# Side-chain preferences of a nanobody bound to a nematode KH domain protein in silico

A phenylalanine on one of the target's helices lay at the centre of the site, surrounded by other hydrophobic side chains and flanked by loops. The target was the ATP-dependent RNA helicase PRP5/DDX46/KHDC4 KH domain-containing protein from Strongyloidea, possibly a single domain of it, and the binder was a nanobody (VHH). All structures and binding effects described here were predicted, and none was measured.

Target sequence: MTSQEEEWQYFEEELDINDFPQQVRYRVCSRESLGHISEFADVGISVKGSHYPPGKEPKDGERKLYLLLEARHERNLKCAKEEIVRIMKDAFRQLTAQMQRGGPSGRYKVF

Starting nanobody: QVQLQESGGGLVQAGGSLRLSCAASGNDFRSRINGWYRQAPGKEREFVAAIFGDFLLNYADSVKGRFTISRDNAKNTVYLQMNSLKPEDTAVYYCASIGGNYWGQGTQVTVSS

Co-folded model of the target and the binder:
Amino acid sequence: MTSQEEEWQYFEEELDINDFPQQVRYRVCSRESLGHISEFADVGISVKGSHYPPGKEPKDGERKLYLLLEARHERNLKCAKEEIVRIMKDAFRQLTAQMQRGGPSGRYKVF
Amino acid sequence: QVQLQESGGGLVQAGGSLRLSCAASGNDFRSRINGWYRQAPGKEREFVAAIFGDFLLNYADSVKGRFTISRDNAKNTVYLQMNSLKPEDTAVYYCASIGGNYWGQGTQVTVSS
Repeated sequence: MTSQEEEWQYFEEELDINDFPQQVRYRVCSRESLGHISEFADVGISVKGSHYPPGKEPKDGERKLYLLLEARHERNLKCAKEEIVRIMKDAFRQLTAQMQRGGPSGRYKVF
Repeated sequence: QVQLQESGGGLVQAGGSLRLSCAASGNDFRSRINGWYRQAPGKEREFVAAIFGDFLLNYADSVKGRFTISRDNAKNTVYLQMNSLKPEDTAVYYCASIGGNYWGQGTQVTVSS
């Protein structure tokens, strides 16, 4: 675990995602996105915890929703985080684009 | 209940800048998607920009590169920095809580040639 660990390195990082909008959370946690991130960045990625809405706290022994990233190199974690952010941004653009179609006639909403 | 109050509108020459502010009352400011919309006379209200958290942003194509949305969680305030203004940007600008159907009263922006 010190500088004498020559061959095997293990890095992990937890990314909190509980508080993002539902459409963003669902996109990032989809089988398609998780598989893509894993392949793209050469990481293990797992969905952990459970979603708690605003103002609600986890019960004893539970955690709010997060992603666990595991890799052999720190650069893989950085690559995964950047790709996760890109996926989140794309989901957010889709979400807000849907809202652009809203209108006062009931077929569209204006926010 | 959420109340939204815009400020910072006015008359400005083309090429100029304005900064709009939207003060939000109520709780859960950090958990809301906030945005700006605008409505010119005779036109439908259109999306301008949206923000969630620290890095989720979207802009209408017509304002990309000229407008910047930001927020200050300590002040429960959303900003729209508008640069390189054009006469086509003339409209009433509304602050909104996206998905919650909350709207401000609007602030007039007029860009003269």

Numbering runs sequentially along each chain and follows no antibody scheme. In the starting model, the central phenylalanine, target F92, was contacted by binder I33 in CDR1 and by A50, F52, F55's neighbour L56, and N58 in CDR2. Each candidate was made from, and compared with, the best design so far, called the working design. Mutations always refer to the binder.

## 1. N34M and I98L

N34 in CDR1 had no steady contact with the target, while I98 in CDR3 packed against target M99. The candidate was favored by the calculation and became the working design. M34 also stayed clear of the target, and L98 still met M99. Leucine may have fitted the methionine better, or M34 may have helped the nanobody's own packing, but the contacts did not explain the gain.

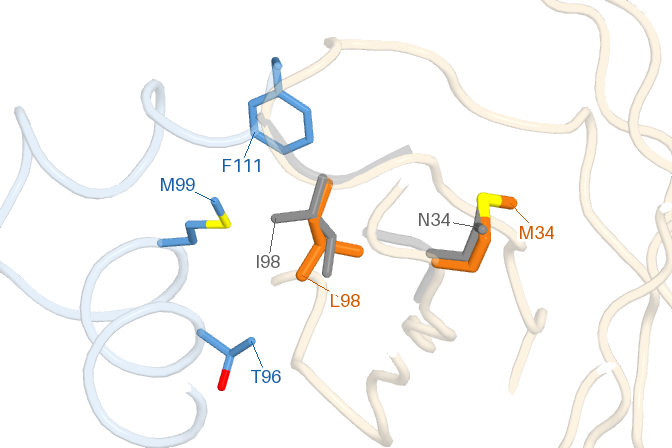
I98L and N34M with target T96, M99 and F111, showing old side chains in gray, new ones in orange and target residues in blue. These views use one predicted model apiece and draw its polar contacts as dashes; the text counts only contacts that most of the models share.

## 2. F55E, L57I and N101G

In CDR2, F55 lay against target F20, V85, M88 and K89, and L57 grazed F92 and R93. N101 in CDR3 brushed target V110. Predicted affinity fell sharply. The pose shifted, leaving E55 only marginally against V85 and K89, I57 near F92 and G101 near R107 and Y108, while binder S31 gained target P54. Replacing a ring with a carboxylate on a largely hydrophobic patch was the likeliest cause.

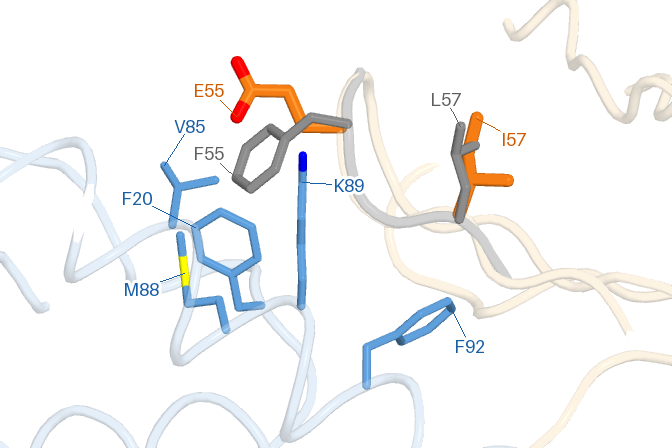
F55E and L57I with target F20, V85, M88, K89 and F92.

## 3. A50W and L56V

Both positions lay in CDR2, where A50 touched target F92 and T96, and L56 nestled among F20, M88, K89 and F92. This candidate ranked far lower, with no reliable binding pose. Tryptophan may have been too large for the space beside the helix and valine too short to replace leucine, although the effects could not be separated.

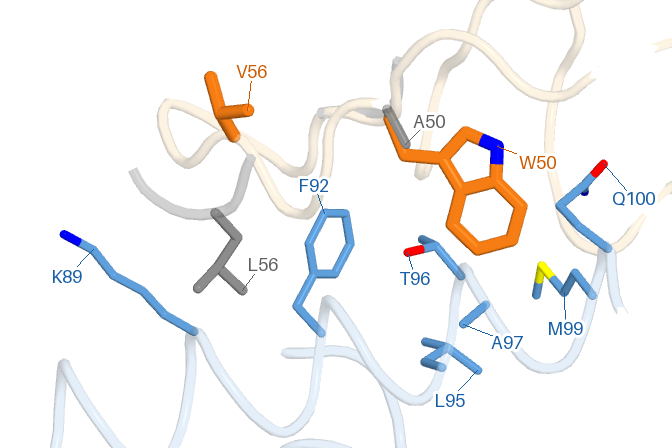
L56V and A50W laid onto the working design's pose, near target K89, F92, L95 and T96.

## 4. I33Q and A50L

Binder I33 rested on target P21 and F92, and A50 on F92 and T96. The pair came out far behind in the prediction, and the nanobody could not be placed with confidence. A polar amide would plausibly suit the proline and phenyl rings poorly, and leucine may have crowded the helix.

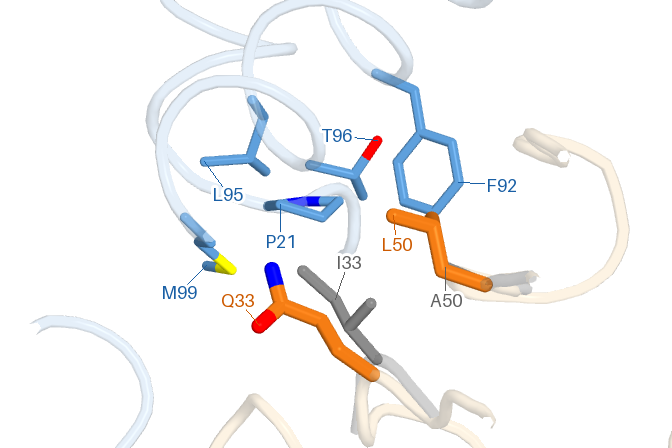
I33Q and A50L laid onto the working design's pose, near target P21, F92 and T96.

## 5. F55I and L57I

Isoleucine replaced both F55, which covered target F20, V85, M88 and K89, and L57, which skimmed F92 and R93. The candidate scored far below the working design. I55 retained only V85, and I57 lightly touched F92. Hydrophobicity alone was apparently insufficient at position 55, where a short, branched side chain could not span the patch as the ring had.

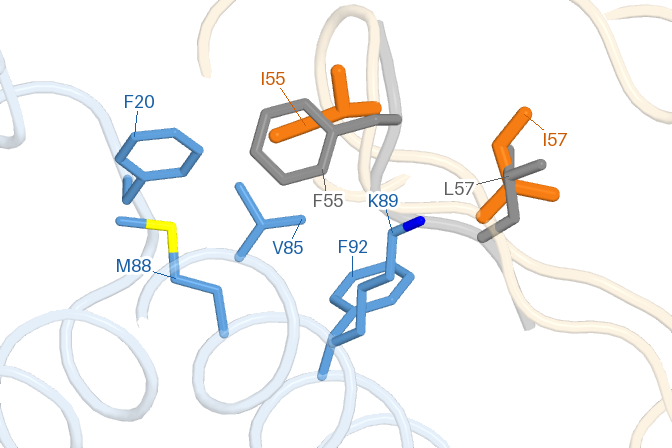
F55I and L57I with target F20, V85, M88, K89 and F92.

## 6. S31L and N101G

S31 in CDR1 only just reached target P54, and N101 had similarly slight contact with V110. Predicted affinity rose, and both mutations were carried forward. L31 packed against target D19 and P54, binder R30 gained a salt bridge to D19, and G101 grazed P104. The longer side chain at 31 probably anchored CDR1 against these loops, though glycine may also have contributed by giving CDR3 more freedom.

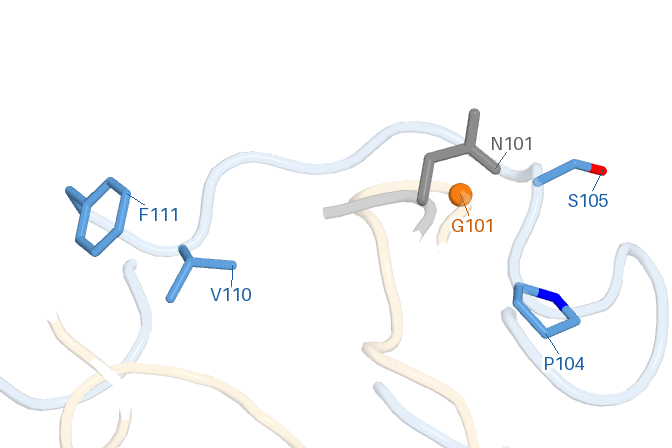
N101G with target P104, S105, V110 and F111.

## 7. R32F, G99N and G100T

R32 in CDR1 and G100 in CDR3 made no persistent target contact, and G99 brushed target M99 and Y108. The triple mutant ranked higher and became the working design.

F32 packed against target F111. N99 and T100 formed backbone-to-backbone hydrogen bonds with target V110 and Y108, respectively, and T100 also lay against K109. In the framework, R45 gained hydrogen bonds to the backbone of target G102, and F47 a backbone bond with Q100, while A50 lost T96. Replacing two glycines may have steadied CDR3 for strand-like pairing with the target's C-terminal tail, with F32 holding the tail's end. No single mutation could be credited.

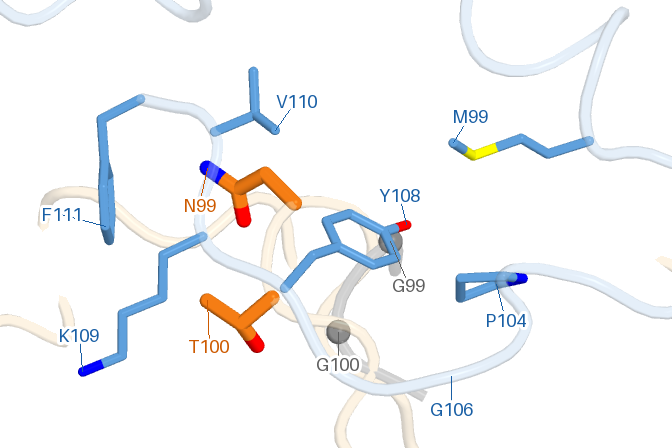
G99N and G100T with target Y108, K109, V110 and F111.

## 8. F52L, F55L and T100R

F52 contacted target F20, P21 and F92, F55 covered the patch from F20 to K89, and T100 engaged Y108 and K109. The calculation strongly disfavored this candidate, whose pose shifted. L52 kept its partners, but L55 scarcely reached V85 and K89, and R100 left the tail to graze P54. Binder L31 and F32 lost F111, and Y37 lost its hydrogen bond to the M99 backbone. Both the missing ring at 55 and an arginine introduced near the positively charged tail were plausible causes.

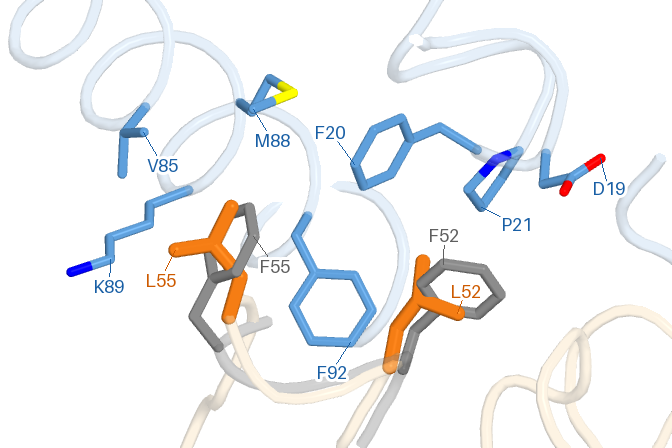
F52L and F55L with target F20, P21, V85, K89 and F92.

## 9. A50M and F52H

A50 now touched only target F92, which F52 contacted along with F20 and P21. Predicted affinity dropped steeply, and no dependable pose emerged. Methionine again added bulk at position 50, while histidine brought a polar ring into a hydrophobic cluster. Either could have been responsible.

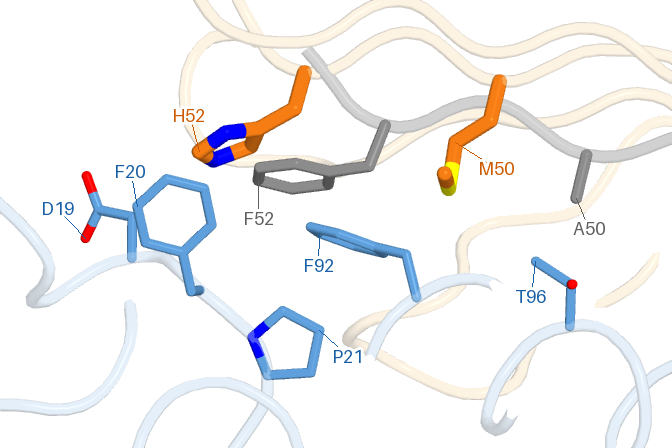
F52H and A50M laid onto the working design's pose, near target F20, P21, F92 and T96.

## 10. F55Y and L57I

These mutations altered the ring lying on target F20, V85, M88 and K89, and the leucine at the edge of F92 and R93. The candidate scored about level with the working design, which was retained. Y55 preserved the phenylalanine's contacts, and I57 grazed F92. Since L57I was tolerated here, the losses in candidates 2 and 5 most likely arose from removing the aromatic ring.

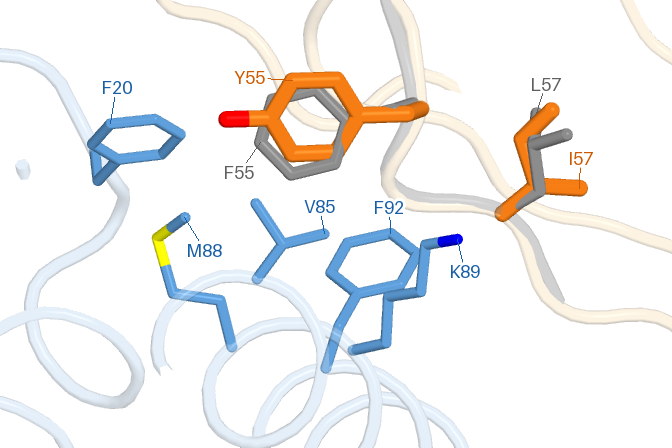
F55Y and L57I with target F20, V85, M88, K89 and F92.

## 11. L31H and L98M

Binder L31 lay against target D19, P54 and F111, while L98 packed against M99 and made a backbone hydrogen bond to Y108. The candidate came out behind in the prediction. H31 kept D19 and P54 and hydrogen-bonded to D19, and M98 met T96 and M99 but lacked the Y108 bond. Binder I33, A50 and F52 gained M99, T96 and D19, respectively. However, neither H31 nor F32 held F111, and Y37 lost G103 and P104. The weaker hold on the tail apparently outweighed the additions.

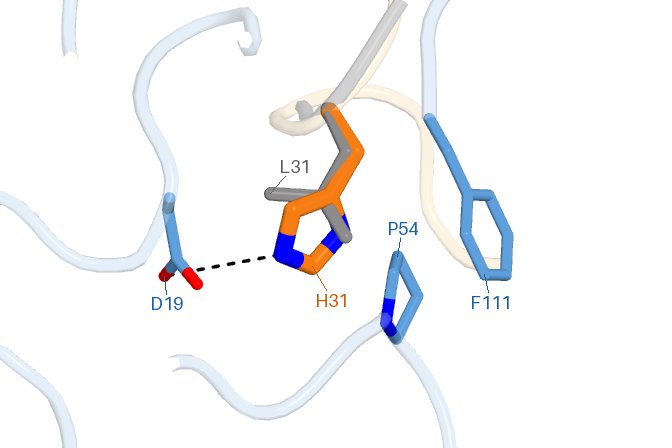
L31H with target D19, P54 and F111.

## 12. S97A and L98A

In CDR3, S97 brushed target P104 and L98 engaged M99 and Y108. The double alanine mutant ranked lower. A97 made no steady contact, and A98 still touched M99 but without the Y108 bond. Binder L31 and F32 lost F111, and Y37 its bond to the M99 backbone. As with methionine at 98, the tail contacts suffered, suggesting that leucine's shape helped to organise this region, though neither substitution was tested alone.

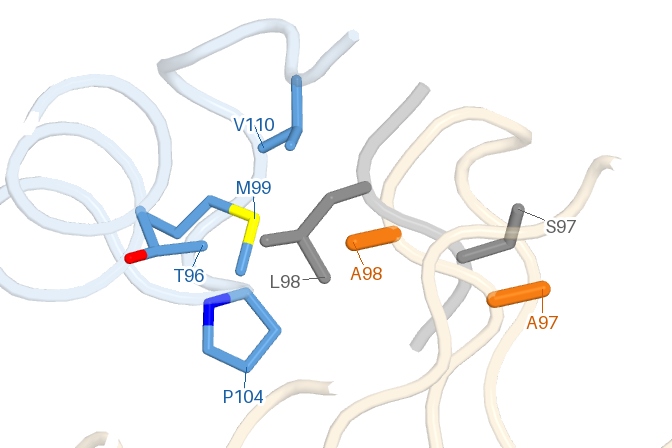
L98A and S97A with target T96, M99, P104 and V110.

## 13. F55E and L57I

This pair from candidate 2 was tried on the current working design, where F55 still covered target F20, V85, M88 and K89, and L57 skimmed F92 and R93. It was heavily disfavored by the calculation and yielded no trustworthy pose. The contacts acquired along the tail evidently could not compensate for a charge in place of the ring.

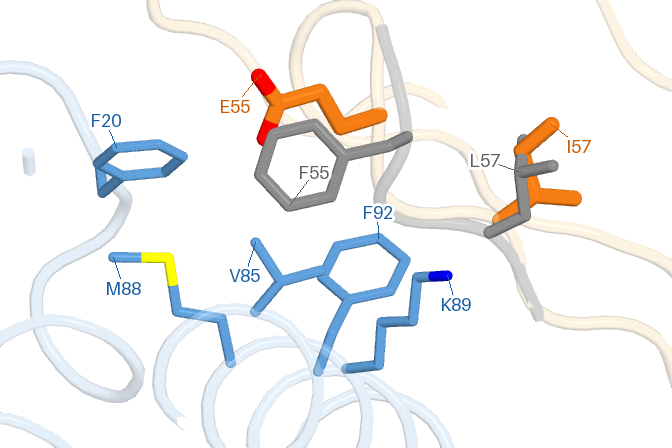
F55E and L57I laid onto the working design's pose, near target F20, V85, M88, K89 and F92.

## 14. I33P and L56D

Binder I33 touched target P21, F92 and L95, and L56 sat among F20, M88, K89 and F92. Predicted affinity fell greatly, and the binding pose was uncertain. Burying an aspartate among nonpolar groups would be costly even near K89, and proline may have distorted the backbone at the end of CDR1.

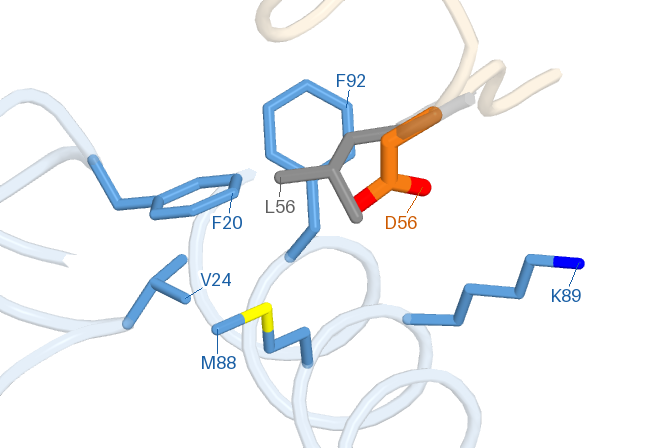
L56D laid onto the working design's pose, near target F20, V24, M88, K89 and F92.

## 15. A50L and G101S

A50 rested on target F92, while G101 lightly touched P104, G106, R107 and Y108. The candidate scored far below the working design and had no well-defined pose. Every enlargement of A50 had now coincided with such a result, pointing to limited room, although each had a companion mutation. Serine may also have crowded the tail.

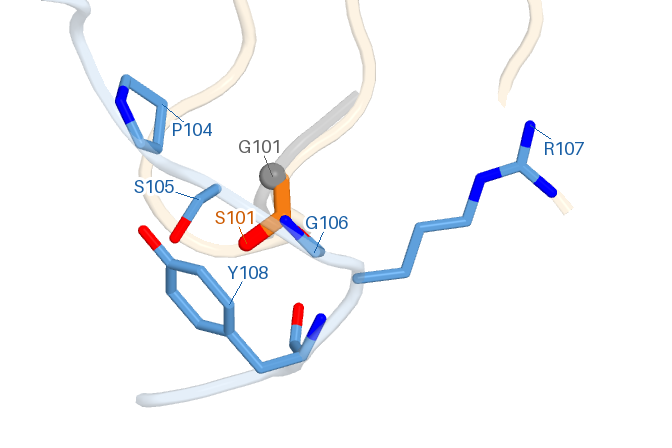
G101S laid onto the working design's pose, near target P104, G106, R107 and Y108.

## 16. L56F, T100I and G101T

L56 contacted target F20, M88, K89 and F92, T100 engaged Y108 and K109, and G101 lay close to the tail. This combination came out far behind in the prediction. F56 kept leucine's partners and A50 regained T96, but I100 and T101 had no steady target contact. Binder L31 lost F111, and Y37 lost G103 and its bond to M99. Disrupted pairing between CDR3 and the tail was the likelier explanation, though a poor fit of F56 could not be excluded.

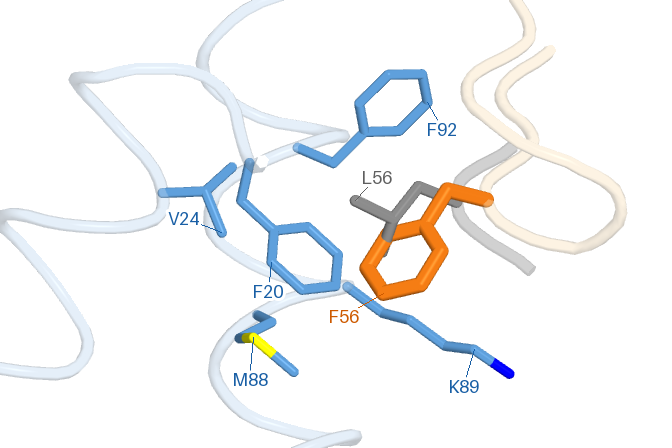
L56F with target F20, V24, M88, K89 and F92.

## What the predictions favored

Candidate 7 was the best design overall and ranked far higher than the start, with a confidently predicted interface. It carried S31L, R32F, N34M, I98L, G99N, G100T and N101G.

Final nanobody: QVQLQESGGGLVQAGGSLRLSCAASGNDFRLFIMGWYRQAPGKEREFVAAIFGDFLLNYADSVKGRFTISRDNAKNTVYLQMNSLKPEDTAVYYCASLNTGYWGQGTQVTVSS

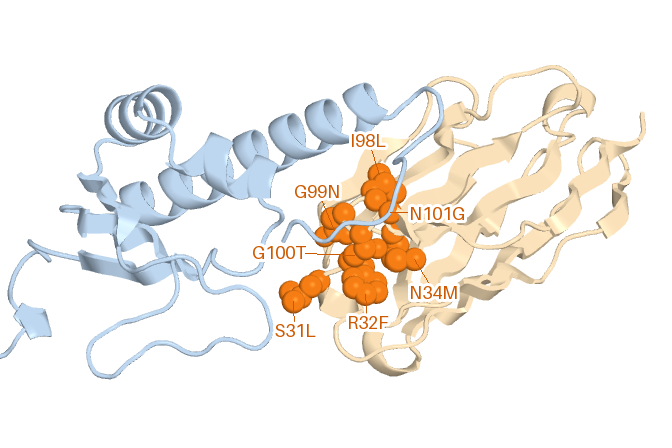
The whole final complex, with the target in pale blue, the binder in pale orange and side chains that differ from the start as orange spheres.

The predictions favored an intact hydrophobic core around target F92 and F20. On the binder, this meant nonpolar I33 and F52, a small residue at 50, leucine at 56 and an aromatic ring at 55, where phenylalanine and tyrosine performed alike. N58 added a hydrogen bond to target T96, and position 57 accepted leucine or isoleucine.

The second favored feature was a hold on the target's tail. Binder L31 and F32 supplied hydrophobic contact with F111, L98 packed against M99, and N99 and T100 paired with the target backbone, followed by glycine at 101. Framework Y37, R45, F47 and W103 bonded to the target backbone between M99 and P104. Salt bridges from binder R30 to target D19 and binder E44 to target R101 completed the modelled interface.

The calculations argued against bulk at 50, polar or charged groups in the core, aliphatic replacements at 55, and CDR3 changes that released the tail. Because mutations were always tested in groups, these preferences remained inferences, best supported at position 55.